# Redesigning a minibinder against a YbjN domain-containing protein

The target is a YbjN domain-containing protein from Corynebacterium.

Target sequence: MISAVTLERVRSAMQYFGIELAPHEEIATANLNGYPVTFAVIGRAILIVRADCTTDEPVADGNPAKFLACNHFNAFNFQCKAAIMDRIENIVIRTECEIMVAAGMTDDQLRAALKESVDHILQAQKAIAQLADSMS

Starting binder sequence: GKKELLKQLKDALVNSYKNGNAEVFVKFFKYWLKKNFGVEVDIEAEDLAGDKRTDKKYKAFEREVERILS

The predicted pose of the binder on its target:
């Protein structure tokens, strides 16, 4: 049955994979493969799945490698995107999938979308780290 | 060298607006350009949008980078 995608349905779908998400009002989180991963549903229309990697590199004296790696990743990958964020002047690499959910999903569709999105954002983190190392 | 890296970074910076967070890239680019070439540019993330590339501010930025690369 196709139904609206809610954060509670996202939590239930992830529990199907044995992954418990911690709720925080409008988001839910877990640590997956060492990355903080965030799940959110925006305006009943967009499901966000994102991973963040905080680095020890300052924005001011940072190596350009991570900026170039994210640019390269985005040029050749269309299933998620990478952005560089700033947390207290340190570089954070964010990988994110946006899933259009306004029409609703079955439970099977939601499970598949979440598994695919989580796999993509985590694989993206590893790919970007490898690209940045090769560019150093 | 530094000039080749500048060309790569400028291209990546211009692309960054499409990915939803050019602000950190602009901040990094300004620091990097000043450190490596002693040049300051007056550019912000909103100036990198595709429809802003005919504006005087973006054109001035582009000319300054081209001057360094020449």
């Amino acid at each position: 049955m196709i139904s609206a995608v809610t954060l509670e349905r996202v939590r239930s779908a992830m529990q199907y994979f044995g992954i418990e998400l911690a709720p925080h009002e409008e988001i839910a989180t877990a640590n997956l493969n060492g990355y903080p991963v965030t799940f959110a549903v925006i305006g009943r229309a967009i499901l966000i799945v994102r991973a963040d990697c905080t680095t020890d590199e300052p924005v001011a004296d940072g190596n350009p490698a991570k900026f170039l790696a994210c640019n390269h990743f985005n040029a050749f990958n269309f299933q998620c995107k990478a952005a560089i964020m700033d947390r207290i002047e340190n570089i954070v690499i964010r990988t994110e999938c946006e899933i259009m959910v306004a029409a609703g999903m079955t439970d099977d569709q939601l499970r598949a979308a979440l598994k695919e999105s989580v796999d993509h954002i985590l694989q993206a983190q590893k790919a970007i780290a490898q690209l940045a190392d090769s560019m150093s | 060298g530094k000039k080749e890296l500048l060309k790569q970074l400028k291209d990546a910076l211009v692309n960054s607006y499409k990915n939803g967070n050019a602000e950190v890239f602009v901040k990094f680019f300004k620091y990097w350009l000043k450190k490596n070439f002693g040049v300051e540019v007056d550019i912000e993330a909103e100036d990198l949008a595709g429809d802003k590339r005919t504006d005087k501010k973006y054109k001035a930025f582009e000319r300054e980078v081209e001057r360094i690369l020449s």

Nothing here is measured: every structure and outcome is a computational prediction.

## 1. Asn19→Tyr and Asn21→Asp

The binder takes Asn19→Tyr in helix 1 and Asn21→Asp in helix 2, and the variant outperforms the starting design in silico. Tyr19 keeps the contact with target Asn74, now with an aromatic side chain, while position 21 gains a negative charge and shifts from target Met85 to Ala83. Nearby, binder Gln8 picks up target Leu68, and the hydrogen bond to target Asn71 passes from binder Asn15 to the backbone of Ala12. Either substitution could be responsible. Both carry forward in the best design so far, the incumbent.

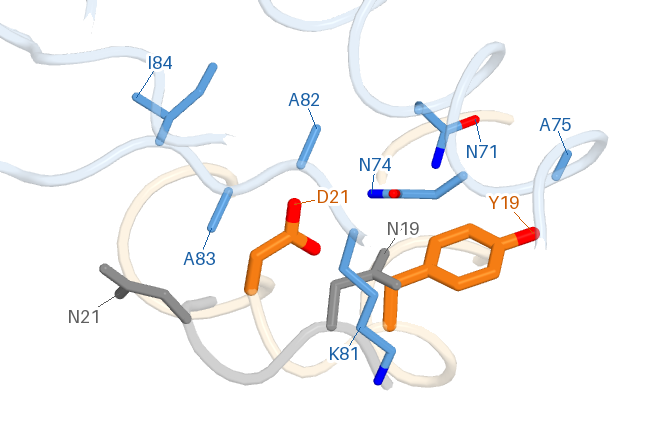
Asn19→Tyr and Asn21→Asp, with old side chains in gray, new ones in orange, and target residues including Asn74, Lys81 and Ala83 in blue. Each close-up shows one of several predicted models, with close polar atoms joined by dashes; some don't hold up in repeat predictions, and the text doesn't count them.

## 2. Leu5→Phe and Leu9→Gln

With Leu5→Phe and Leu9→Gln in binder helix 1, predicted binding is far weaker than the incumbent's. Both leucines rest on target Pro64, and Leu9 also meets target Leu68. The variant cannot be placed reliably, so its contacts are unknown. A polar amide may suit this nonpolar patch poorly, or the ring may crowd it.

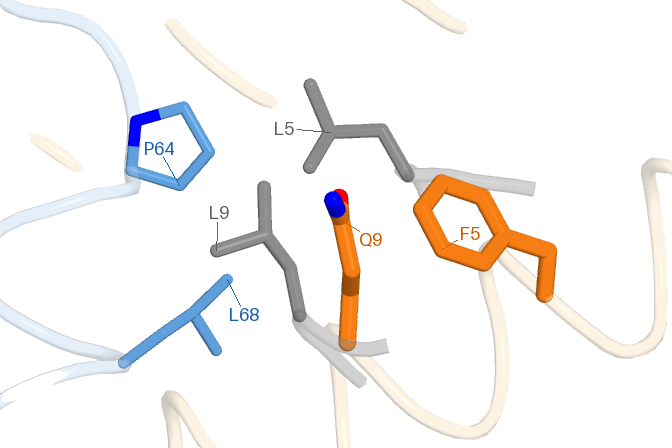
Leu5→Phe and Leu9→Gln beside target Pro64 and Leu68.

## 3. Tyr31→Phe

Tyr31→Phe, in binder helix 2, leaves predicted binding about the same. Either ring lies against target Val59 and Ala60, which suggests that the hydroxyl adds little to the packing. The incumbent keeps Tyr31.

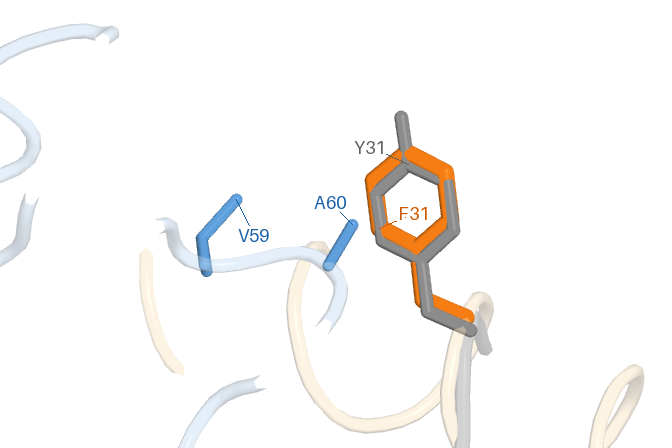
Tyr31→Phe with target Val59 and Ala60.

## 4. Asp21→Val and Lys27→Phe

Together, Asp21→Val and Lys27→Phe in binder helix 2 are predicted to diminish binding sharply. Val21 still meets target Ala83. Lys27, however, lies along target Val59 and forms a salt bridge with target Asp86, whereas the uncharged Phe27 only grazes Val59. The salt bridge from binder Lys35 to target Asp61 also disappears. Losing the charge partner of Asp86 is a plausible cause, but the removal of binder Asp21 may matter as well.

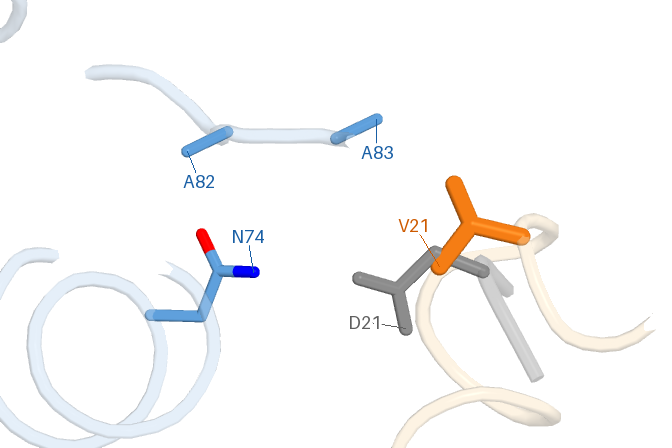
Asp21→Val near target Asn74, Ala82 and Ala83.

## 5. Tyr19→Pro

The variant with Tyr19→Pro, at the end of binder helix 1, is inferior by the score. Tyrosine sits against target Asn74, while proline only skims Asn74, Ala82 and Ala83, and the backbone of binder Ala12 loses its hydrogen bond to target Asn71. Proline restricts the backbone and lacks an amide hydrogen, so it probably disturbs the end of the helix.

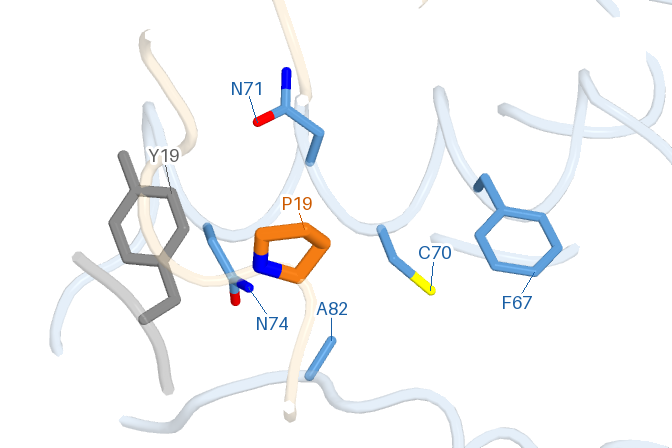
Tyr19→Pro, with the old binder superimposed on the new pose, near target Asn71, Asn74 and Ala82.

## 6. Lys10→Leu

Lys10→Leu in binder helix 1 performs on a par with the incumbent in silico and is not kept. Neither side chain has a lasting contact with the target. Elsewhere, binder Asp11, Asn15 and Asp21 gain hydrogen bonds, while Ala12 loses one and Lys35 loses its salt bridge to target Asp61. These polar contacts seem to trade off at little net cost.

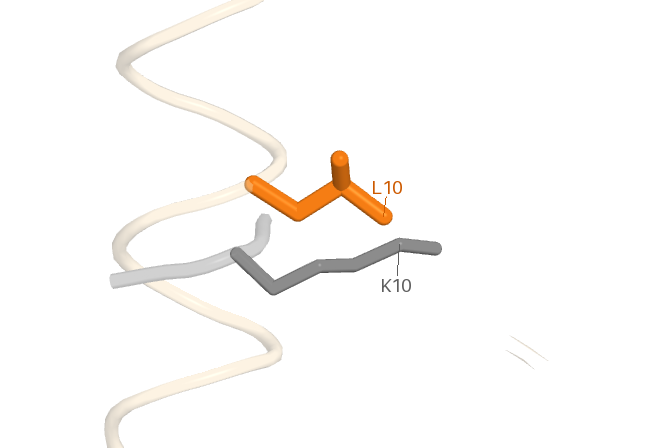
Lys10→Leu, with no target residue close enough to be drawn.

## 7. Phe25→Tyr

Phe25→Tyr, in binder helix 2, is predicted to boost binding. Phenylalanine contacts only target Phe67. Tyrosine keeps that contact, reaches target Ile84 and forms a hydrogen bond to the Phe67 backbone. The likely benefit is a polar anchor added without giving up aromatic packing.

The surroundings adjust too. Binder Asn15 bonds to target Asn71, binder Asp21 bonds to the backbone of target Ile84, and binder Phe28 meets target Val59, while binder Leu5, Ala12 and Lys35 each lose an interaction. This variant becomes the incumbent, carrying Tyr19, Asp21 and Tyr25.

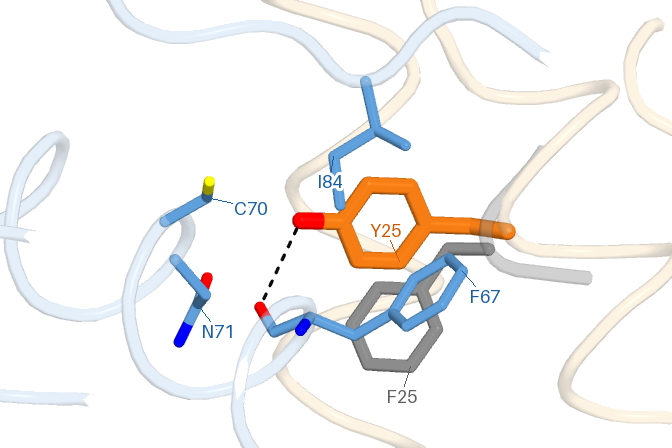
Phe25→Tyr among target Phe67, Cys70, Asn71 and Ile84.

## 8. Arg63→Lys

Arg63→Lys in binder helix 3 is about level with the new incumbent by the score. Neither residue steadily engages the target, and the positive charge is preserved, so the interface has little reason to respond. Arg63 stays.

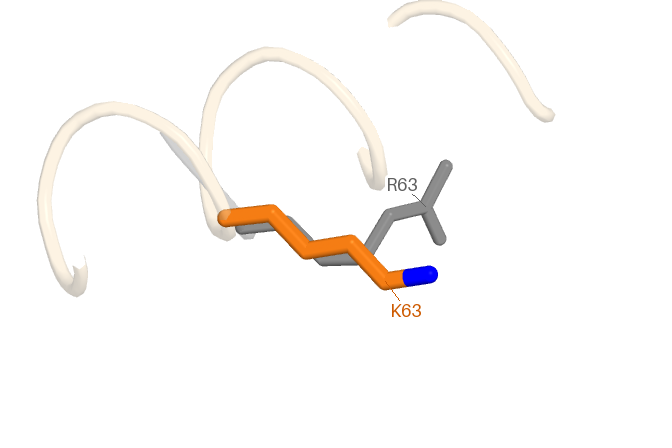
Arg63→Lys in the binder, with no target residue near enough to show.

## 9. Asn15→Asp

Predicted binding is essentially unchanged by Asn15→Asp in binder helix 1. The two side chains are similar in shape, and each forms a hydrogen bond with target Asn71, whose amide can donate to a neutral or a charged oxygen. The incumbent retains Asn15.

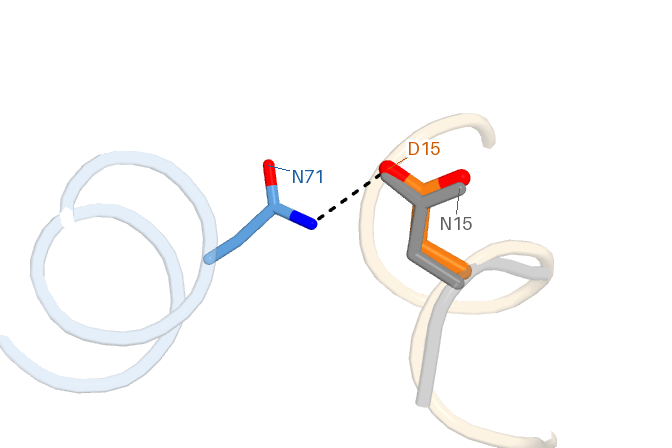
Asn15→Asp next to target Asn71.

## 10. Lys10→Leu and Tyr31→Phe

Combining Lys10→Leu in binder helix 1 with Tyr31→Phe in helix 2 makes no clear difference in silico. Position 10 remains out of steady contact. In this incumbent, Tyr31 forms a hydrogen bond to the backbone of target Ala60. Phe31 cannot, but it still covers target Ala60 and Gly62. That bond appears dispensable, although a new one from binder Asp11 to target Asn71 could compensate. Neither substitution is adopted.

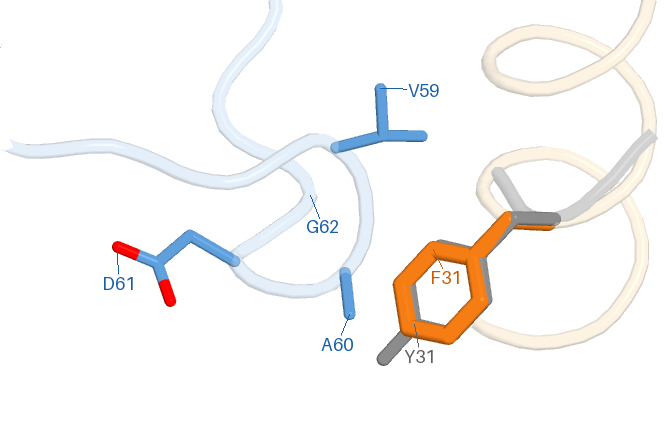
Tyr31→Phe alongside target Val59, Ala60, Asp61 and Gly62.

## 11. Lys27→Arg and Phe28→Trp

A variant with Lys27→Arg and Phe28→Trp in binder helix 2 underperforms by a wide margin in silico. The contacts do not explain why. Arg27 keeps target Val59 and the salt bridge to Asp86, and Trp28 touches the same target residues as Phe28: Val59, Gly62, Asn63, Pro64 and Phe67. The larger indole may fit this surface less well, though arginine cannot be cleared of blame. Keeping the same neighbours does not guarantee the same fit.

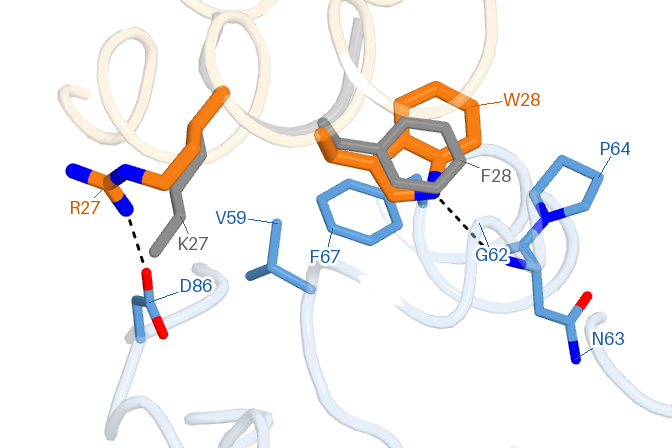
Lys27→Arg and Phe28→Trp with target Val59, Gly62, Asn63, Pro64, Phe67 and Asp86.

## 12. Leu9→Phe

On its own, Leu9→Phe in binder helix 1 makes predicted binding much weaker. The ring keeps leucine's contacts with target Pro64 and Leu68 and adds Phe67. Meanwhile, the hydrogen bond to target Asn71 moves from binder Asn15 to the Ala12 backbone. That same exchange accompanies a gain in variant 1, so the likelier problem is a rigid, bulky ring in a space better shaped for leucine.

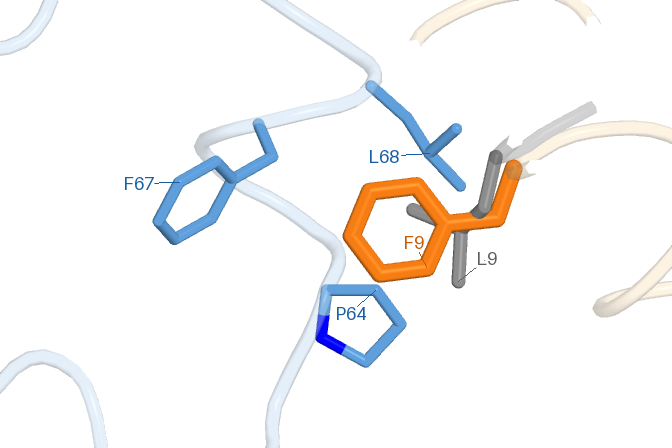
Leu9→Phe against target Pro64, Phe67 and Leu68.

## 13. Asp11→Glu and Arg63→Lys

With Asp11→Glu in helix 1 and Arg63→Lys in helix 3, the binder roughly ties the incumbent by the score. Either acid only brushes target Asn71, and binder position 63 still has no stable partner on the target. Both substitutions conserve charge outside the core of the interface, which may explain the indifference. Neither carries forward.

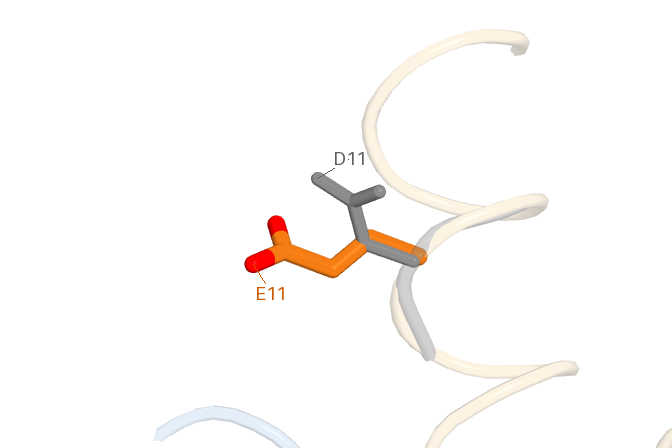
Asp11→Glu, with no target residue within drawing range.

## 14. Gln8→Ile and Val24→Trp

Gln8→Ile in binder helix 1 and Val24→Trp in helix 2 give a variant that is far inferior by the score. In the incumbent, Gln8 leans on target Leu68, and Val24 nestles among target Phe67, Ile84 and Asp86. No trustworthy arrangement of the new complex emerges. Tryptophan may well be too large for the valine's site, but the two substitutions are not tested separately.

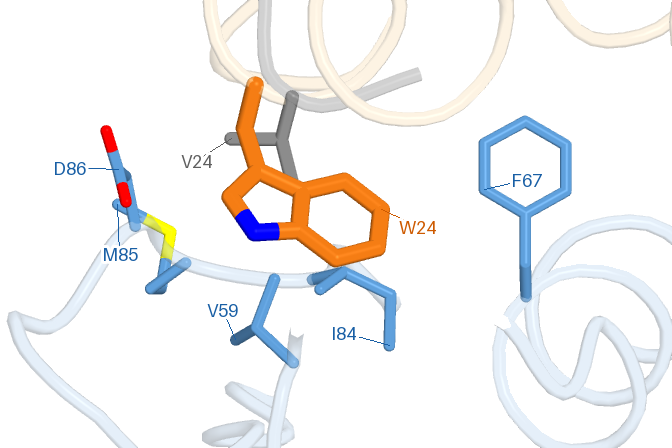
Val24→Trp amid target Val59, Phe67, Ile84, Met85 and Asp86.

## 15. Tyr25→Glu and Tyr31→Phe

The pair Tyr25→Glu and Tyr31→Phe, both in binder helix 2, is predicted to diminish binding greatly. Glu25 still touches target Phe67 but loses the bond to its backbone and the contact with Ile84. Binder Asp21 also lets go of target Ala83 and Ile84. Phe31 again gives up only the hydrogen bond to target Ala60. Since Tyr31→Phe is tolerated in variants 3 and 10, glutamate is the probable cause: it puts a charge where a ring lay against nonpolar side chains.

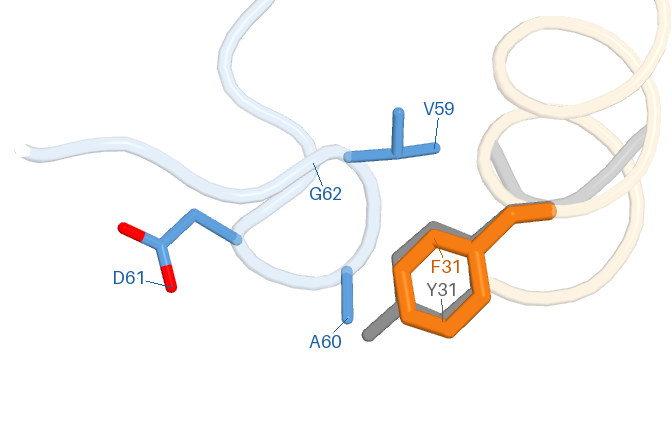
Tyr31→Phe beside the target stretch from Val59 to Gly62.

## 16. Leu5→Ile

Leu5→Ile in binder helix 1 underperforms the incumbent in silico. Leucine makes only glancing contact with target Leu68, whereas isoleucine settles on target Pro64, which binder Leu9 no longer reaches. Farther away, binder Asp21 moves from target Ala83 to Met85, and binder Tyr25 takes over its hydrogen bond to the backbone of target Ile84. Isoleucine branches close to the backbone and may nudge the binder into a less favorable seating.

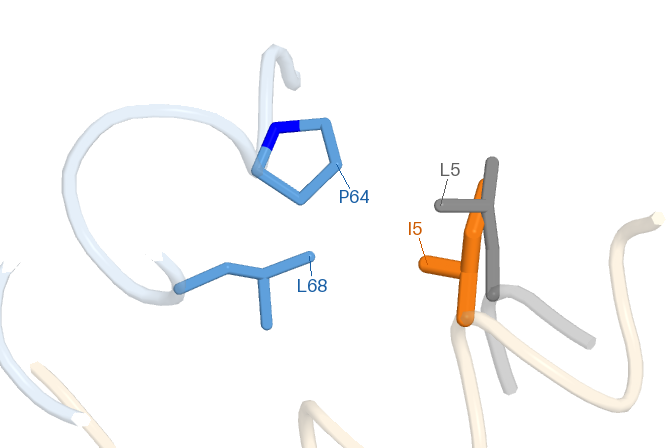
Leu5→Ile near target Pro64 and Leu68.

## 17. Asn15→His and Tyr19→Val

Predicted binding holds about steady with Asn15→His and Tyr19→Val in binder helix 1. His15 trades the hydrogen bond to target Asn71 for a faint contact, while binder Asp11 gains a bond to that residue. Tyr19 in this incumbent lies against target Asn74 and Lys81 and bonds to the Asn74 backbone, whereas Val19 meets target Ala83. The lost contacts seem either minor or replaceable. The incumbent stands.

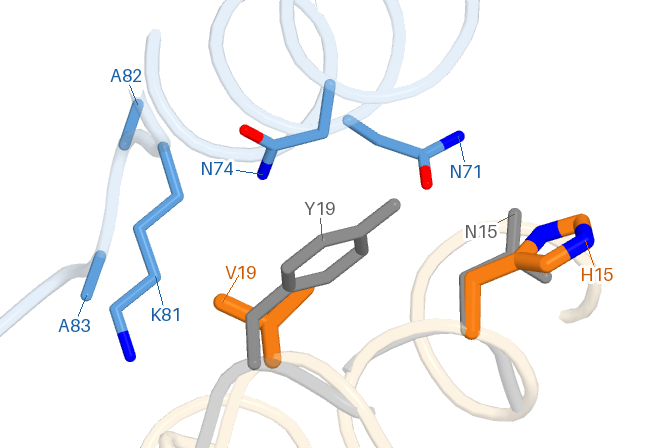
Asn15→His and Tyr19→Val with target Asn71, Asn74, Lys81, Ala82 and Ala83.

## 18. Leu9→Phe and Lys27→Tyr

When Leu9→Phe in binder helix 1 is joined by Lys27→Tyr in helix 2, predicted binding is far weaker. Position 9 keeps target Pro64 but exchanges Leu68 for Phe67. Tyr27 keeps target Val59 but cannot form the salt bridge with Asp86. Leu9→Phe alone already causes a large drop in variant 12, so the cost of losing the salt bridge remains unresolved.

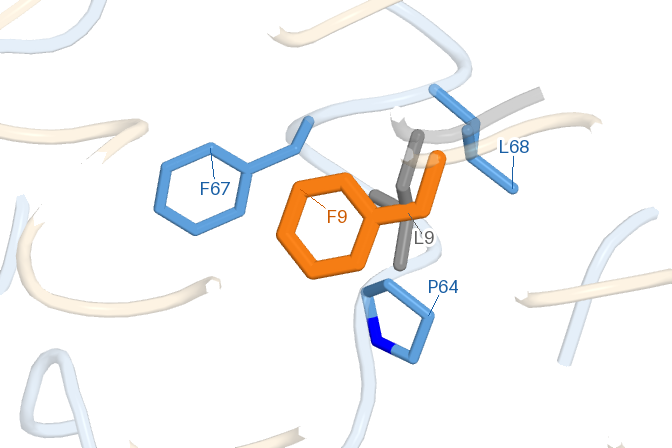
Leu9→Phe next to target Pro64, Phe67 and Leu68.

## 19. Tyr19→Ser

Tyr19→Ser in binder helix 1 roughly matches the incumbent in silico and is not adopted. Serine gives up tyrosine's packing and hydrogen bond, making only light contact with target Asn74, Ala82 and Ala83. Proline has those same light contacts in variant 5 yet underperforms, which supports a backbone explanation there. The ring's dispensability also hints that binder Asp21 matters in variant 1, though no variant isolates it.

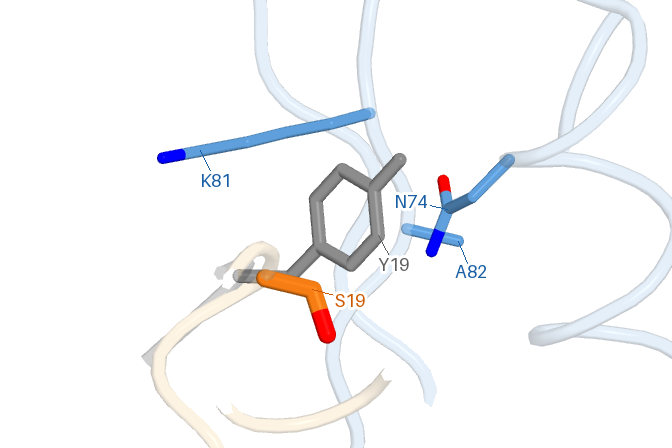
Tyr19→Ser near target Asn74, Lys81 and Ala82.

## The resulting design

The best design overall is variant 7, which carries Asn19→Tyr, Asn21→Asp and Phe25→Tyr. It far outperforms the starting design in silico, and its interface is predicted with confidence.

Final binder sequence: GKKELLKQLKDALVNSYKYGDAEVYVKFFKYWLKKNFGVEVDIEAEDLAGDKRTDKKYKAFEREVERILS

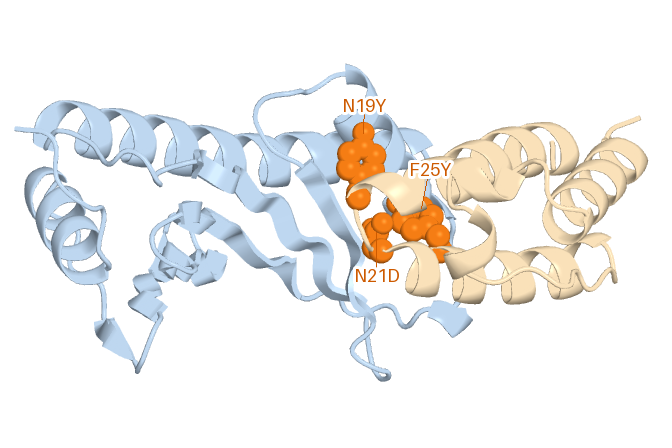
The whole final complex, with the target in pale blue, the binder in pale orange, and side chains that differ from the start as orange spheres.

## What this target wants from a binder

The predictions favor a closely fitted nonpolar core on binder helices 1 and 2. It consists of leucine at position 9 against target Pro64 and Leu68, a compact valine at 24 against target Phe67 and Ile84, and phenylalanine at 28 across target Val59, Pro64 and Phe67. The clearest single gain is tyrosine at binder position 25, which combines aromatic packing with a hydrogen bond to the backbone of target Phe67.

Around that core, the predictions favor keeping binder Asp21, which bonds to the backbone of target Ile84, and binder Lys27, which pairs with target Asp86, although the evidence for both comes from paired substitutions. Other binder positions are more permissive: 15 accepts asparagine or aspartate, 19 accepts tyrosine or serine, and 31 accepts tyrosine or phenylalanine. The substitutions tried at 10, 11 and 63 make little difference.

The binder residues to avoid on the evidence of single substitutions are phenylalanine at 9, isoleucine at 5 and proline at 19. Paired substitutions argue strongly against glutamate at 25 and, less certainly, against glutamine at 9 and tryptophan at 24 or 28. Across the core, the predictions favor a matching shape over added bulk.